Side-chain swaps in a minibinder against a bacterial RNase H-like domain

The target, a bacterial reverse transcriptase RNase H-like domain-containing protein: MKTSSTPGAVKKFRRTPWRFQQTFQTPVQDLPLFVETIVSTLEPVQQGVVTIDQVVFDAKSLVVLLTQHKETATLTRDLSITAESKQEVEQLLAVAFGSWIDFIFIPSPKPFVIYADHDEFTTFYANTKSNLNLVSATLLAKGFKQIQDYRRDP

The starting binder, 78 residues long: ELERLLREFERADRRAARNPGWTRRRFRVVAGDGRVFYFTPRQLYRMLREAGEELRREDPVYYESMKAALREAIRAAQ

The two are predicted to dock like this:
Amino acid sequence: MKTSSTPGAVKKFRRTPWRFQQTFQTPVQDLPLFVETIVSTLEPVQQGVVTIDQVVFDAKSLVVLLTQHKETATLTRDLSITAESKQEVEQLLAVAFGSWIDFIFIPSPKPFVIYADHDEFTTFYANTKSNLNLVSATLLAKGFKQIQDYRRDP
Amino acid sequence: ELERLLREFERADRRAARNPGWTRRRFRVVAGDGRVFYFTPRQLYRMLREAGEELRREDPVYYESMKAALREAIRAAQ
């Protein structure tokens, strides 16, 4: 797990004209299952990048995770954290969703990207409808709540 | 008492949980350094319940603003 400063990454995400989006209520009481379900639609995930948009309050668990991987960084906008395996992606996402941060998640391979915010909403963006439908249907089958009549503008 | 406020919110949430005009409404909170954040009613509740003691110690202005926002959210649920 590695950190890097990526100036302009949040701005680039906000300017990208994503064709499709679906929003779910972030299930803060059930994050392990939520993360496992998301990652199951990404198999085989090779890596994933979390980029911080905003630190709303102290993210001590994320600092602890980074320290365990011998990384020290100031948690701020445009810090990117690269998870290099399925296990690291699951760890990173669980900690990021459980922290008081707004963030972008971009997996490789990239069937979709995620924006998660402190409003407890997780928005999936994709440029093909089939990729978005796969993750949405999988989450719905697990009982997660899709938010209707919501559109996040980048 | 924060615990009393949190219990009052729980009752308000049960009353208004199916109303998107309430559950999606954002309430303005100001941190001690002047930064402005917007929170939904449930996000206010979660942050105060899970991090309230730490928030009170580290940024009492933010803490008080967040409690005021939670009280406003409770009133809006009526």
């Amino acid at each position: 797990m590695k950190t890097s400063s990526t100036p302009g990454a949040v701005k680039k995400f906000r300017r990208t004209p994503w064709r499709f989006q679906q929003t779910f209520q972030t299930p803060v009481q059930d994050l392990p299952l939520f993360v496992e379900t998301i990652v199951s639609t990404l198999e085989p995930v090779q890596q994933g990048v979390v980029t911080i948009d905003q630190v709303v309050f102290d993210a001590k668990s994320l600092v602890v995770l980074l320290t365990q991987h011998k990384e020290t960084a100031t948690l701020t906008r445009d810090l990117s954290i690269t998870a290099e395996s399925k296990q690291e992606v699951e760890q990173l996402l669980a900690v990021a969703f459980g922290s008081w941060i707004d963030f972008i998640f971009i997996p490789s391979p990239k069937p979709f990207v995620i924006y998660a915010d402190h409003d407890e909403f997780t928005t999936f963006y994709a440029n093909t409808k089939s990729n978005l439908n796969l993750v949405s249907a999988t989450l719905l089958a697990k009982g997660f709540k899709q938010i209707q009549d919501y559109r996040r503008d980048p | 008492e924060l615990e009393r406020l949190l219990r009052e919110f729980e009752r308000a949430d049960r009353r208004a949980a199916r109303n998107p005009g309430w559950t999606r409404r954002r309430f303005r909170v100001v941190a001690g350094d002047g930064r402005v954040f917007y929170f939904t009613p449930r996000q206010l509740y979660r942050m105060l319940r899970e991090a309230g003691e730490e928030l009170r110690r580290e940024d009492p202005v933010y803490y008080e603003s967040m409690k005021a926002a939670l009280r406003e959210a409770i009133r809006a649920a009526q």

The site combined the target's hydrophobic V28, V56, F57 and W100 with a largely acidic stretch, D117, H118, D119 and E120. Target D58 and K60 and a loop around Q148 to R152 added polar groups. All structures and binding effects here are computed predictions, not experimental findings.

Each variant was compared with the baseline, the best design up to that point. Residues belong to the binder unless assigned to the target.

Variant 1. Once R46T and E58F were in helix 3, predicted affinity was lower. R46 had rested against target V28 and W100, while E58 formed a salt bridge with target K60. The variant could not be placed reliably. Threonine's shorter reach or the lost charge pair may have been responsible.

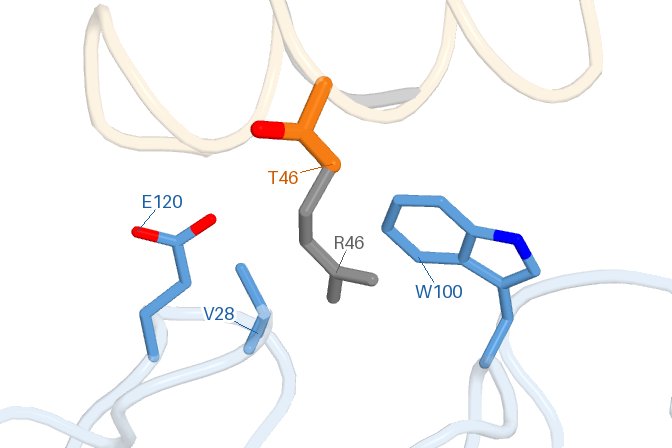
R46T overlaid on the earlier pose near target V28, W100 and E120, with the old side chain gray, the new one orange and target residues blue. Dashes in these pictures mark polar contacts in a single prediction; the text goes by what most predictions agree on, which may be fewer bonds.

Variant 2. What was modeled here was F37R with R46A, and the pair appeared to impair binding greatly. F37, in strand 2, had covered target Q54 and V56. No dependable pose emerged, but arginine would bring charge to a partly nonpolar contact, and alanine would lack R46's reach toward target W100.

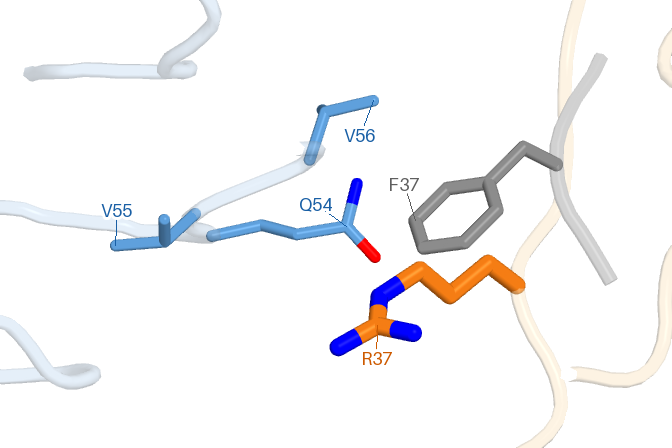
F37R beside target Q54, V55 and V56.

Variant 3. With F37Y and F39Y included, the binder was predicted to underperform the baseline badly. Both strand 2 rings had met target V56, and F39 also touched target H118. The new binding mode was uncertain. Tyrosine adds only a hydroxyl, so at least one site probably lacked room or a polar partner for it.

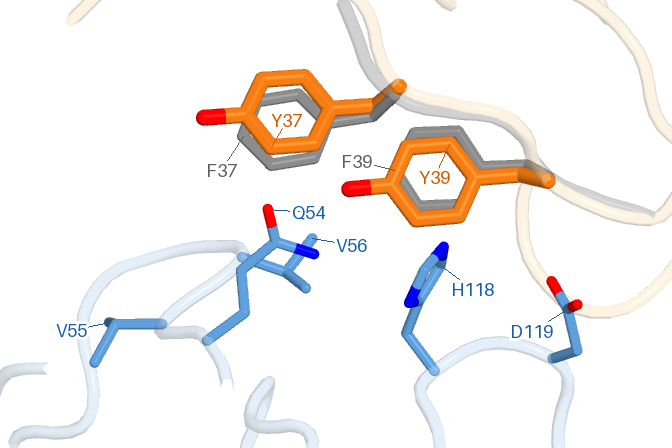
F39Y and F37Y overlaid on the earlier pose, with target Q54, V55, V56, H118 and D119.

Variant 4. Introducing F37L and M47I decreased predicted affinity. M47, in helix 3, had lain against target F57 and W100, and F37 against target Q54 and V56. The new contacts were unresolved. Both swaps stayed hydrophobic, suggesting that shape mattered: leucine lacks a flat ring, and isoleucine is less pliable than methionine.

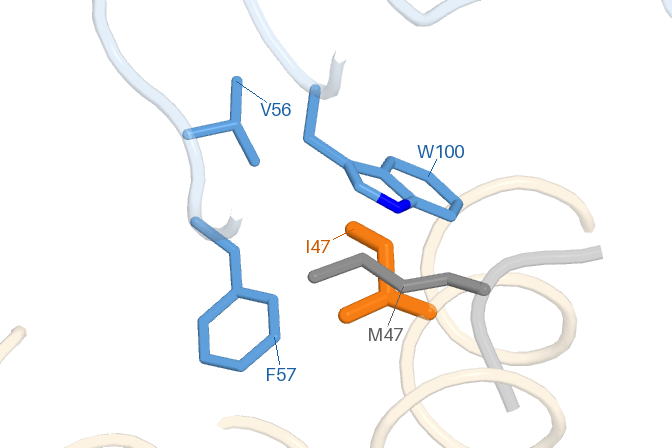
M47I near target V56, F57 and W100.

Variant 5. The binder was modified through Y38R and A51E, and its predicted affinity rose sharply. In strand 2, R38 kept the backbone hydrogen bond to target H118. In helix 3, E51 reached target W100 as well as F57, which alanine had already touched. Two loop residues also engaged: R26 formed a salt bridge with target D117, and T40 hydrogen-bonded to target D119. The binder seemed better seated, though neither swap could be credited alone. Both entered the baseline.

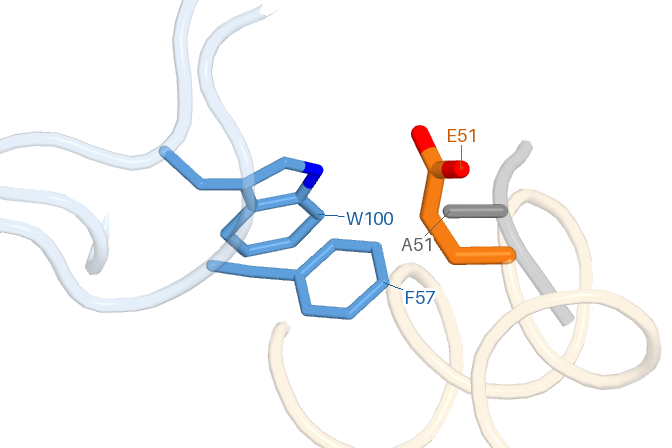
A51E beside target F57 and W100.

Variant 6. Following R38N and Q43L, the modeled complex was less stable. N38 lost the backbone bond to target H118 and only grazed the surface. In helix 3, L43 kept glutamine's contacts with target H118 and D119 but traded E120 for W100. R35 gained a bond to the target V55 backbone, evidently too little to compensate. Asparagine's weak preference for strands may have loosened the edge.

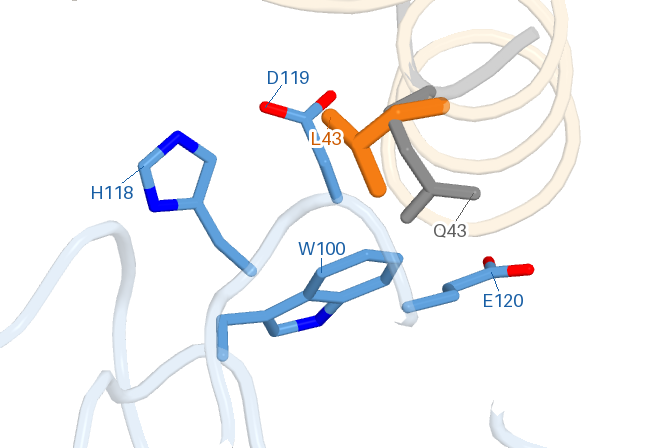
Q43L among target W100, H118, D119 and E120.

Variant 7. Once E50M and Y62L were in the sequence, predicted affinity was far lower, and the pose was unclear. E50, in helix 3, had only brushed target W100, whereas Y62, in helix 4, hydrogen-bonded to the target V56 backbone. Leucine has no hydroxyl to make that bond, the likelier source of the loss.

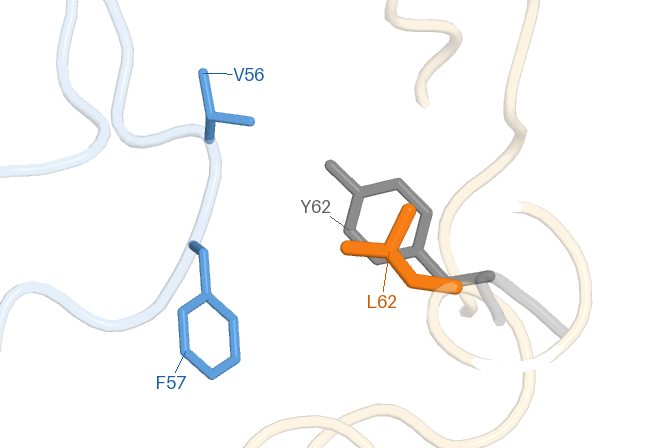
Y62L near target V56 and F57.

Variant 8. Modeled next were R24W and E54W, which appeared to weaken binding severely. R24, in helix 2, had bonded to the backbone of target Q148 and D149 and leaned on Y150. E54, in helix 3, had touched target F57 and paired with K60. No reliable complex was obtained, and bulky tryptophans were probably poor substitutes for these polar links.

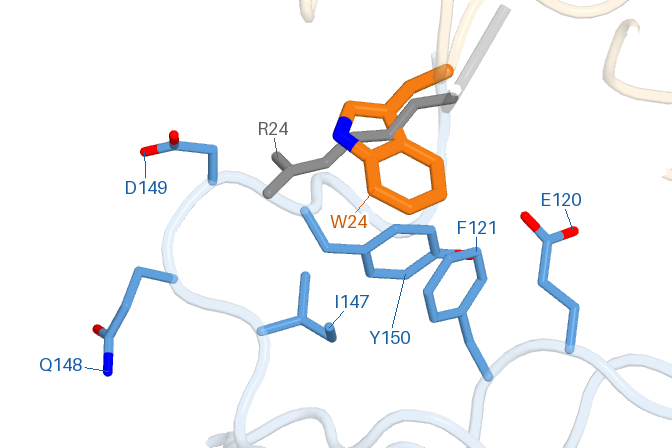
R24W with target E120, F121 and I147 to Y150.

Variant 9. Carrying F39Y and T40S, the binder was expected to fall far short of the baseline. F39 had sat against target V56 and H118, and T40 had gripped target D119 through backbone and side chain. The variant's placement was uncertain. Serine retains a hydroxyl, and F39Y had also featured in variant 3, so suspicion fell mainly on the tyrosine.

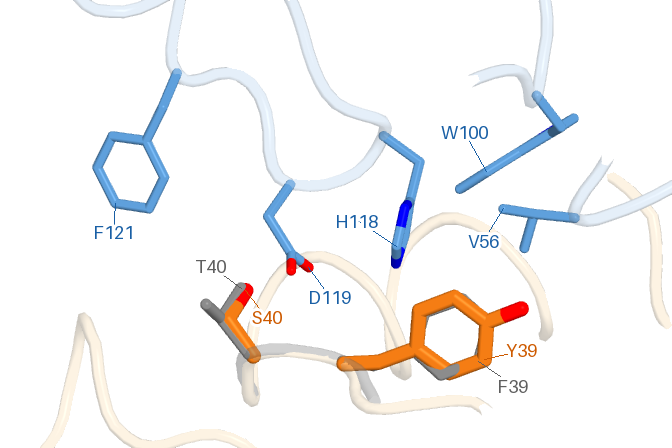
F39Y and T40S overlaid on the earlier pose, with target V56, W100, H118, D119 and F121.

Variant 10. Introducing T40N and R46H greatly decreased computed affinity. N40 still hydrogen-bonded to target D119, though its side chain now bonded to that residue's backbone. R46 had spanned target V28 and W100 and formed a salt bridge with E120, while H46 made only glancing contact with the latter two. The shorter, mostly neutral histidine plausibly left this patch uncovered.

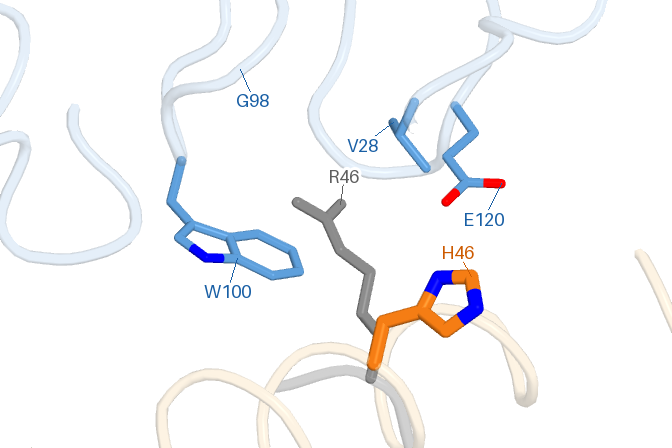
R46H near target V28, G98, W100 and E120.

Variant 11. The binder was altered through F39W and L55M, and predicted affinity fell steeply, with no trustworthy pose. L55, in helix 3, had rested on target F57. Methionine is a mild replacement, so a likelier explanation was that tryptophan, like tyrosine, overfilled the space F39 occupied against target V56 and H118.

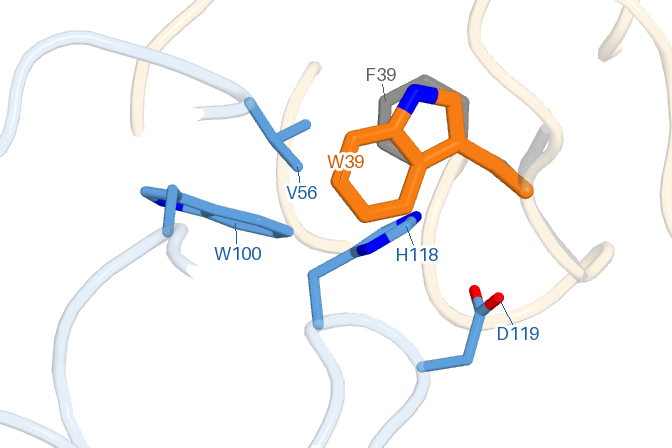
F39W overlaid on the earlier pose, with target V56, W100, H118 and D119.

Variant 12. Following T40K and Q43H, the predicted complex was much less stable. K40 kept the backbone bond to target D119 and reached F121, but lost threonine's side-chain bond. H43 gave up contact with target H118 while bonding to D119 and E120, and R24 left target Y150. The new bonds apparently could not offset a disturbed fit.

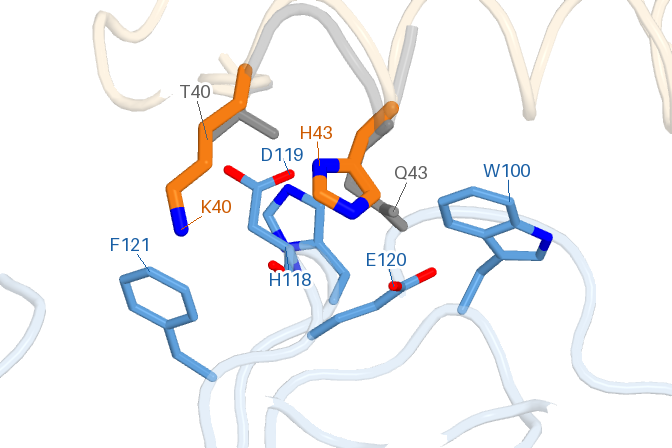
Q43H and T40K with target W100, H118, D119, E120 and F121.

Variant 13. Once W22Y and Q43A were in place, predicted affinity was higher. Position 22, in helix 2, made no lasting target contact before or after. A43 touched only target D119, where glutamine had also met H118 and E120, and R46 now settled against E120. A smaller side chain may have relieved crowding, although an indirect effect of W22Y remained possible. Both swaps joined the baseline.

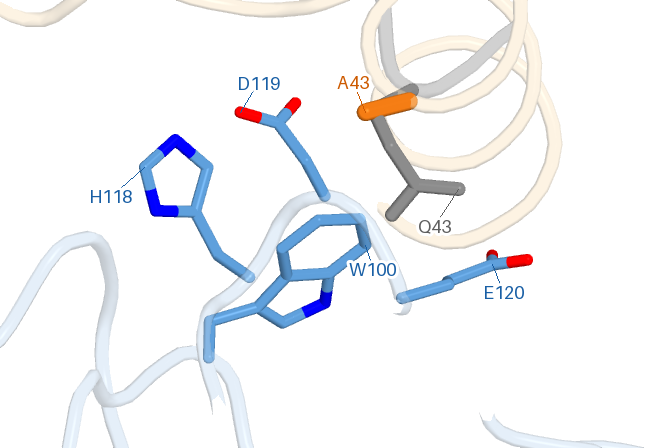
Q43A beside target W100, H118, D119 and E120.

Variant 14. Here R26I and R46Q were modeled, and they appeared to harm binding substantially. R26 had formed salt bridges with target D117 and D119, and R46 with target E120. The resulting pose was doubtful. Removing positive charge from both positions probably left the acidic stretch poorly matched.

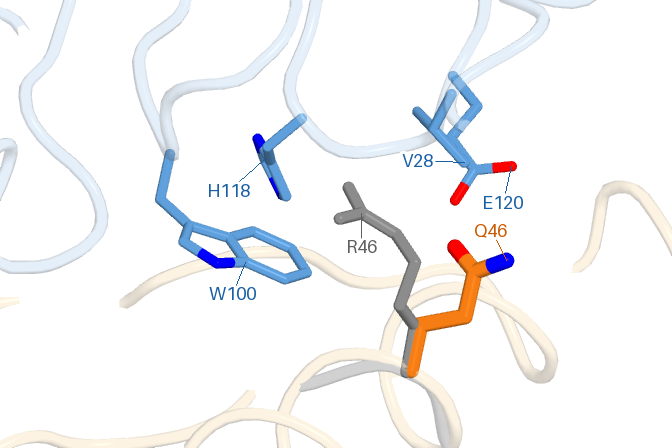
R46Q overlaid on the earlier pose, with target V28, W100, H118 and E120.

Variant 15. With R46V and E58Q included, the binder was predicted to track the baseline closely. V46 retained only the contact with target W100, but R42 took over the salt bridge to target E120. E58 had faced the like-charged target D58, whereas Q58 hydrogen-bonded to it and touched F57. Gains and losses may have cancelled, so R46 was replaceable in this setting. Neither swap was kept.

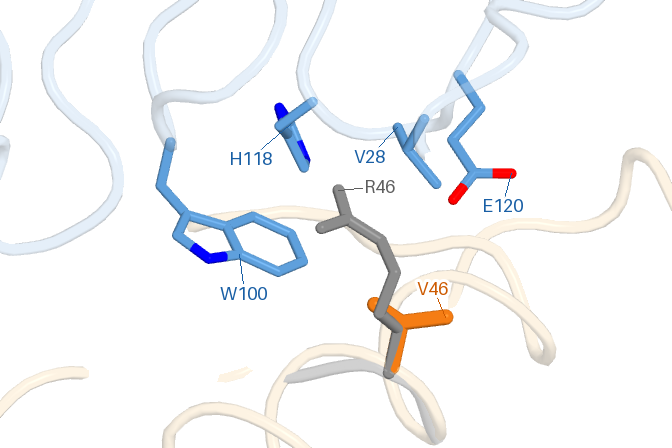
R46V near target V28, W100, H118 and E120.

Variant 16. Introducing A43E and Y62V sharply decreased predicted affinity and left the binding mode unresolved. Glutamate would bring bulk and negative charge to where A43 touched target D119. Valine, like leucine earlier, could not supply Y62's bond to the target V56 backbone. Either could have accounted for the drop.

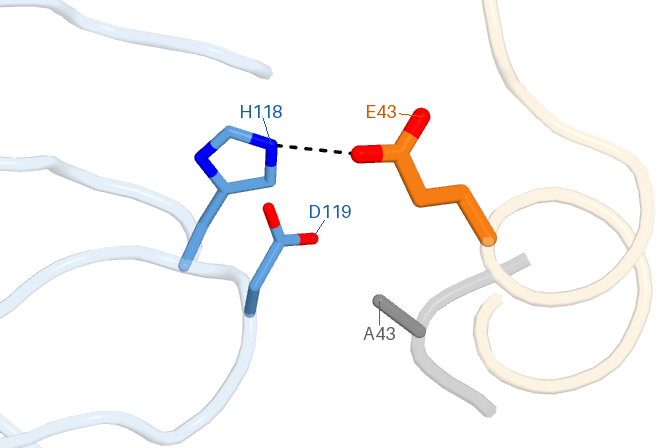
A43E beside target H118 and D119.

Variant 17. The binder was changed through R42Y and E51Q, and predicted affinity held steady. In helix 3, R42 had only skimmed target Q25, while Y42 lay against target E120. Q51 kept target F57 but lost glutamate's contact and hydrogen bond with W100, which F39 now touched. These shifts seemed to balance, and the baseline stood.

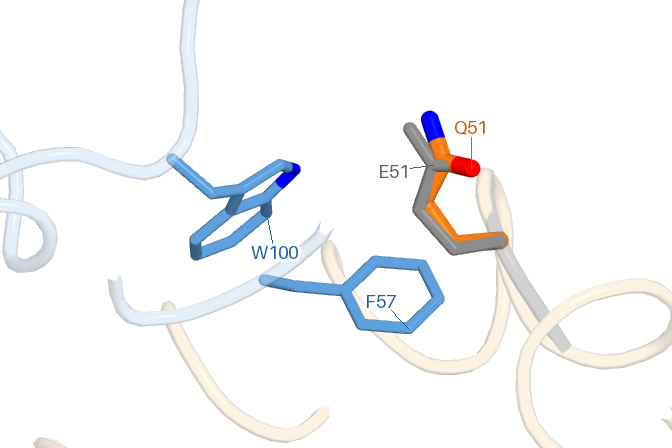
E51Q near target F57 and W100.

Variant 18. Following R38L and E51L, the modeled complex was about equally stable. L38 preserved the backbone bond to target H118. L51 touched target F57 but no longer W100, while F39 and A43 moved against W100 and Y62 against F57. Neither charge appeared essential when neighbors filled in. The swaps were not retained.

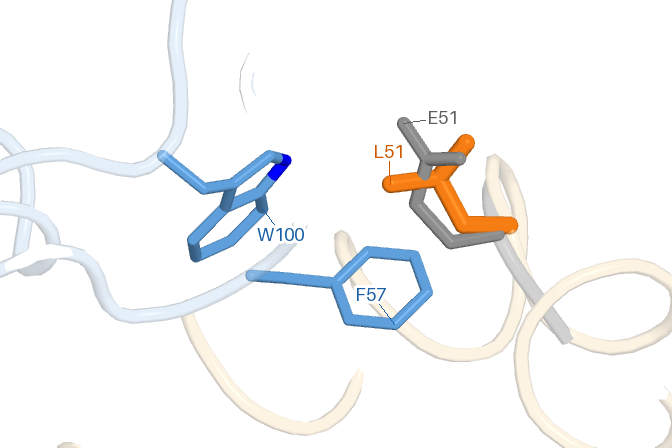
E51L near target F57 and W100.

The best design was variant 13, which carried W22Y, Y38R, Q43A and A51E and was predicted, with a confident interface, to bind far better than the starting binder.

Its sequence: ELERLLREFERADRRAARNPGYTRRRFRVVAGDGRVFRFTPRALYRMLREEGEELRREDPVYYESMKAALREAIRAAQ

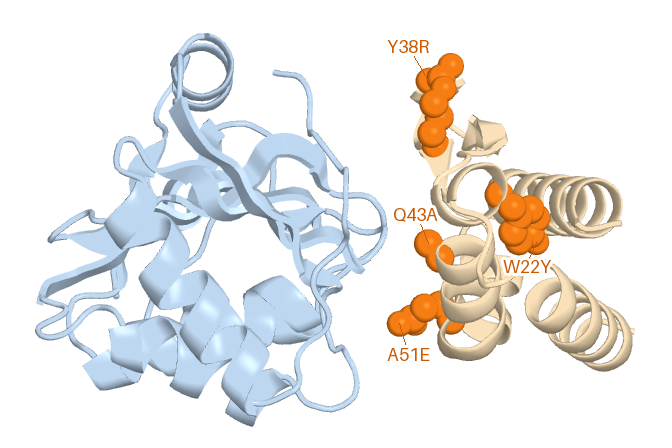
The whole final complex, with the target pale blue, the binder pale orange and side chains differing from the start as orange spheres.

Because swaps came in pairs, preferences at single positions remained inferences. The predictions favored a closely fitted hydrophobic center: F37 and F39 over target V56, M47 against target F57 and W100, and L55 against F57. Position 51 accepted glutamate, glutamine or leucine, all longer than the original alanine. Along the target's acidic stretch, the models favored arginine at 26, threonine at 40, a small residue at 43, and arginine or leucine at 38, which kept the backbone bond to target H118. Arginine suited position 46, though valine was tolerated alongside E58Q. At the edges, the favored design kept R24 on the target's Q148 and D149 backbone, E54 paired with target K60, and Y62 bonded to the target V56 backbone.

The predictions argued against enlarging F39, replacing F37, putting bulk or negative charge at 43, stripping positive charge from both 26 and 46, and exchanging the polar anchors at 24, 54 and 62 for hydrophobic side chains.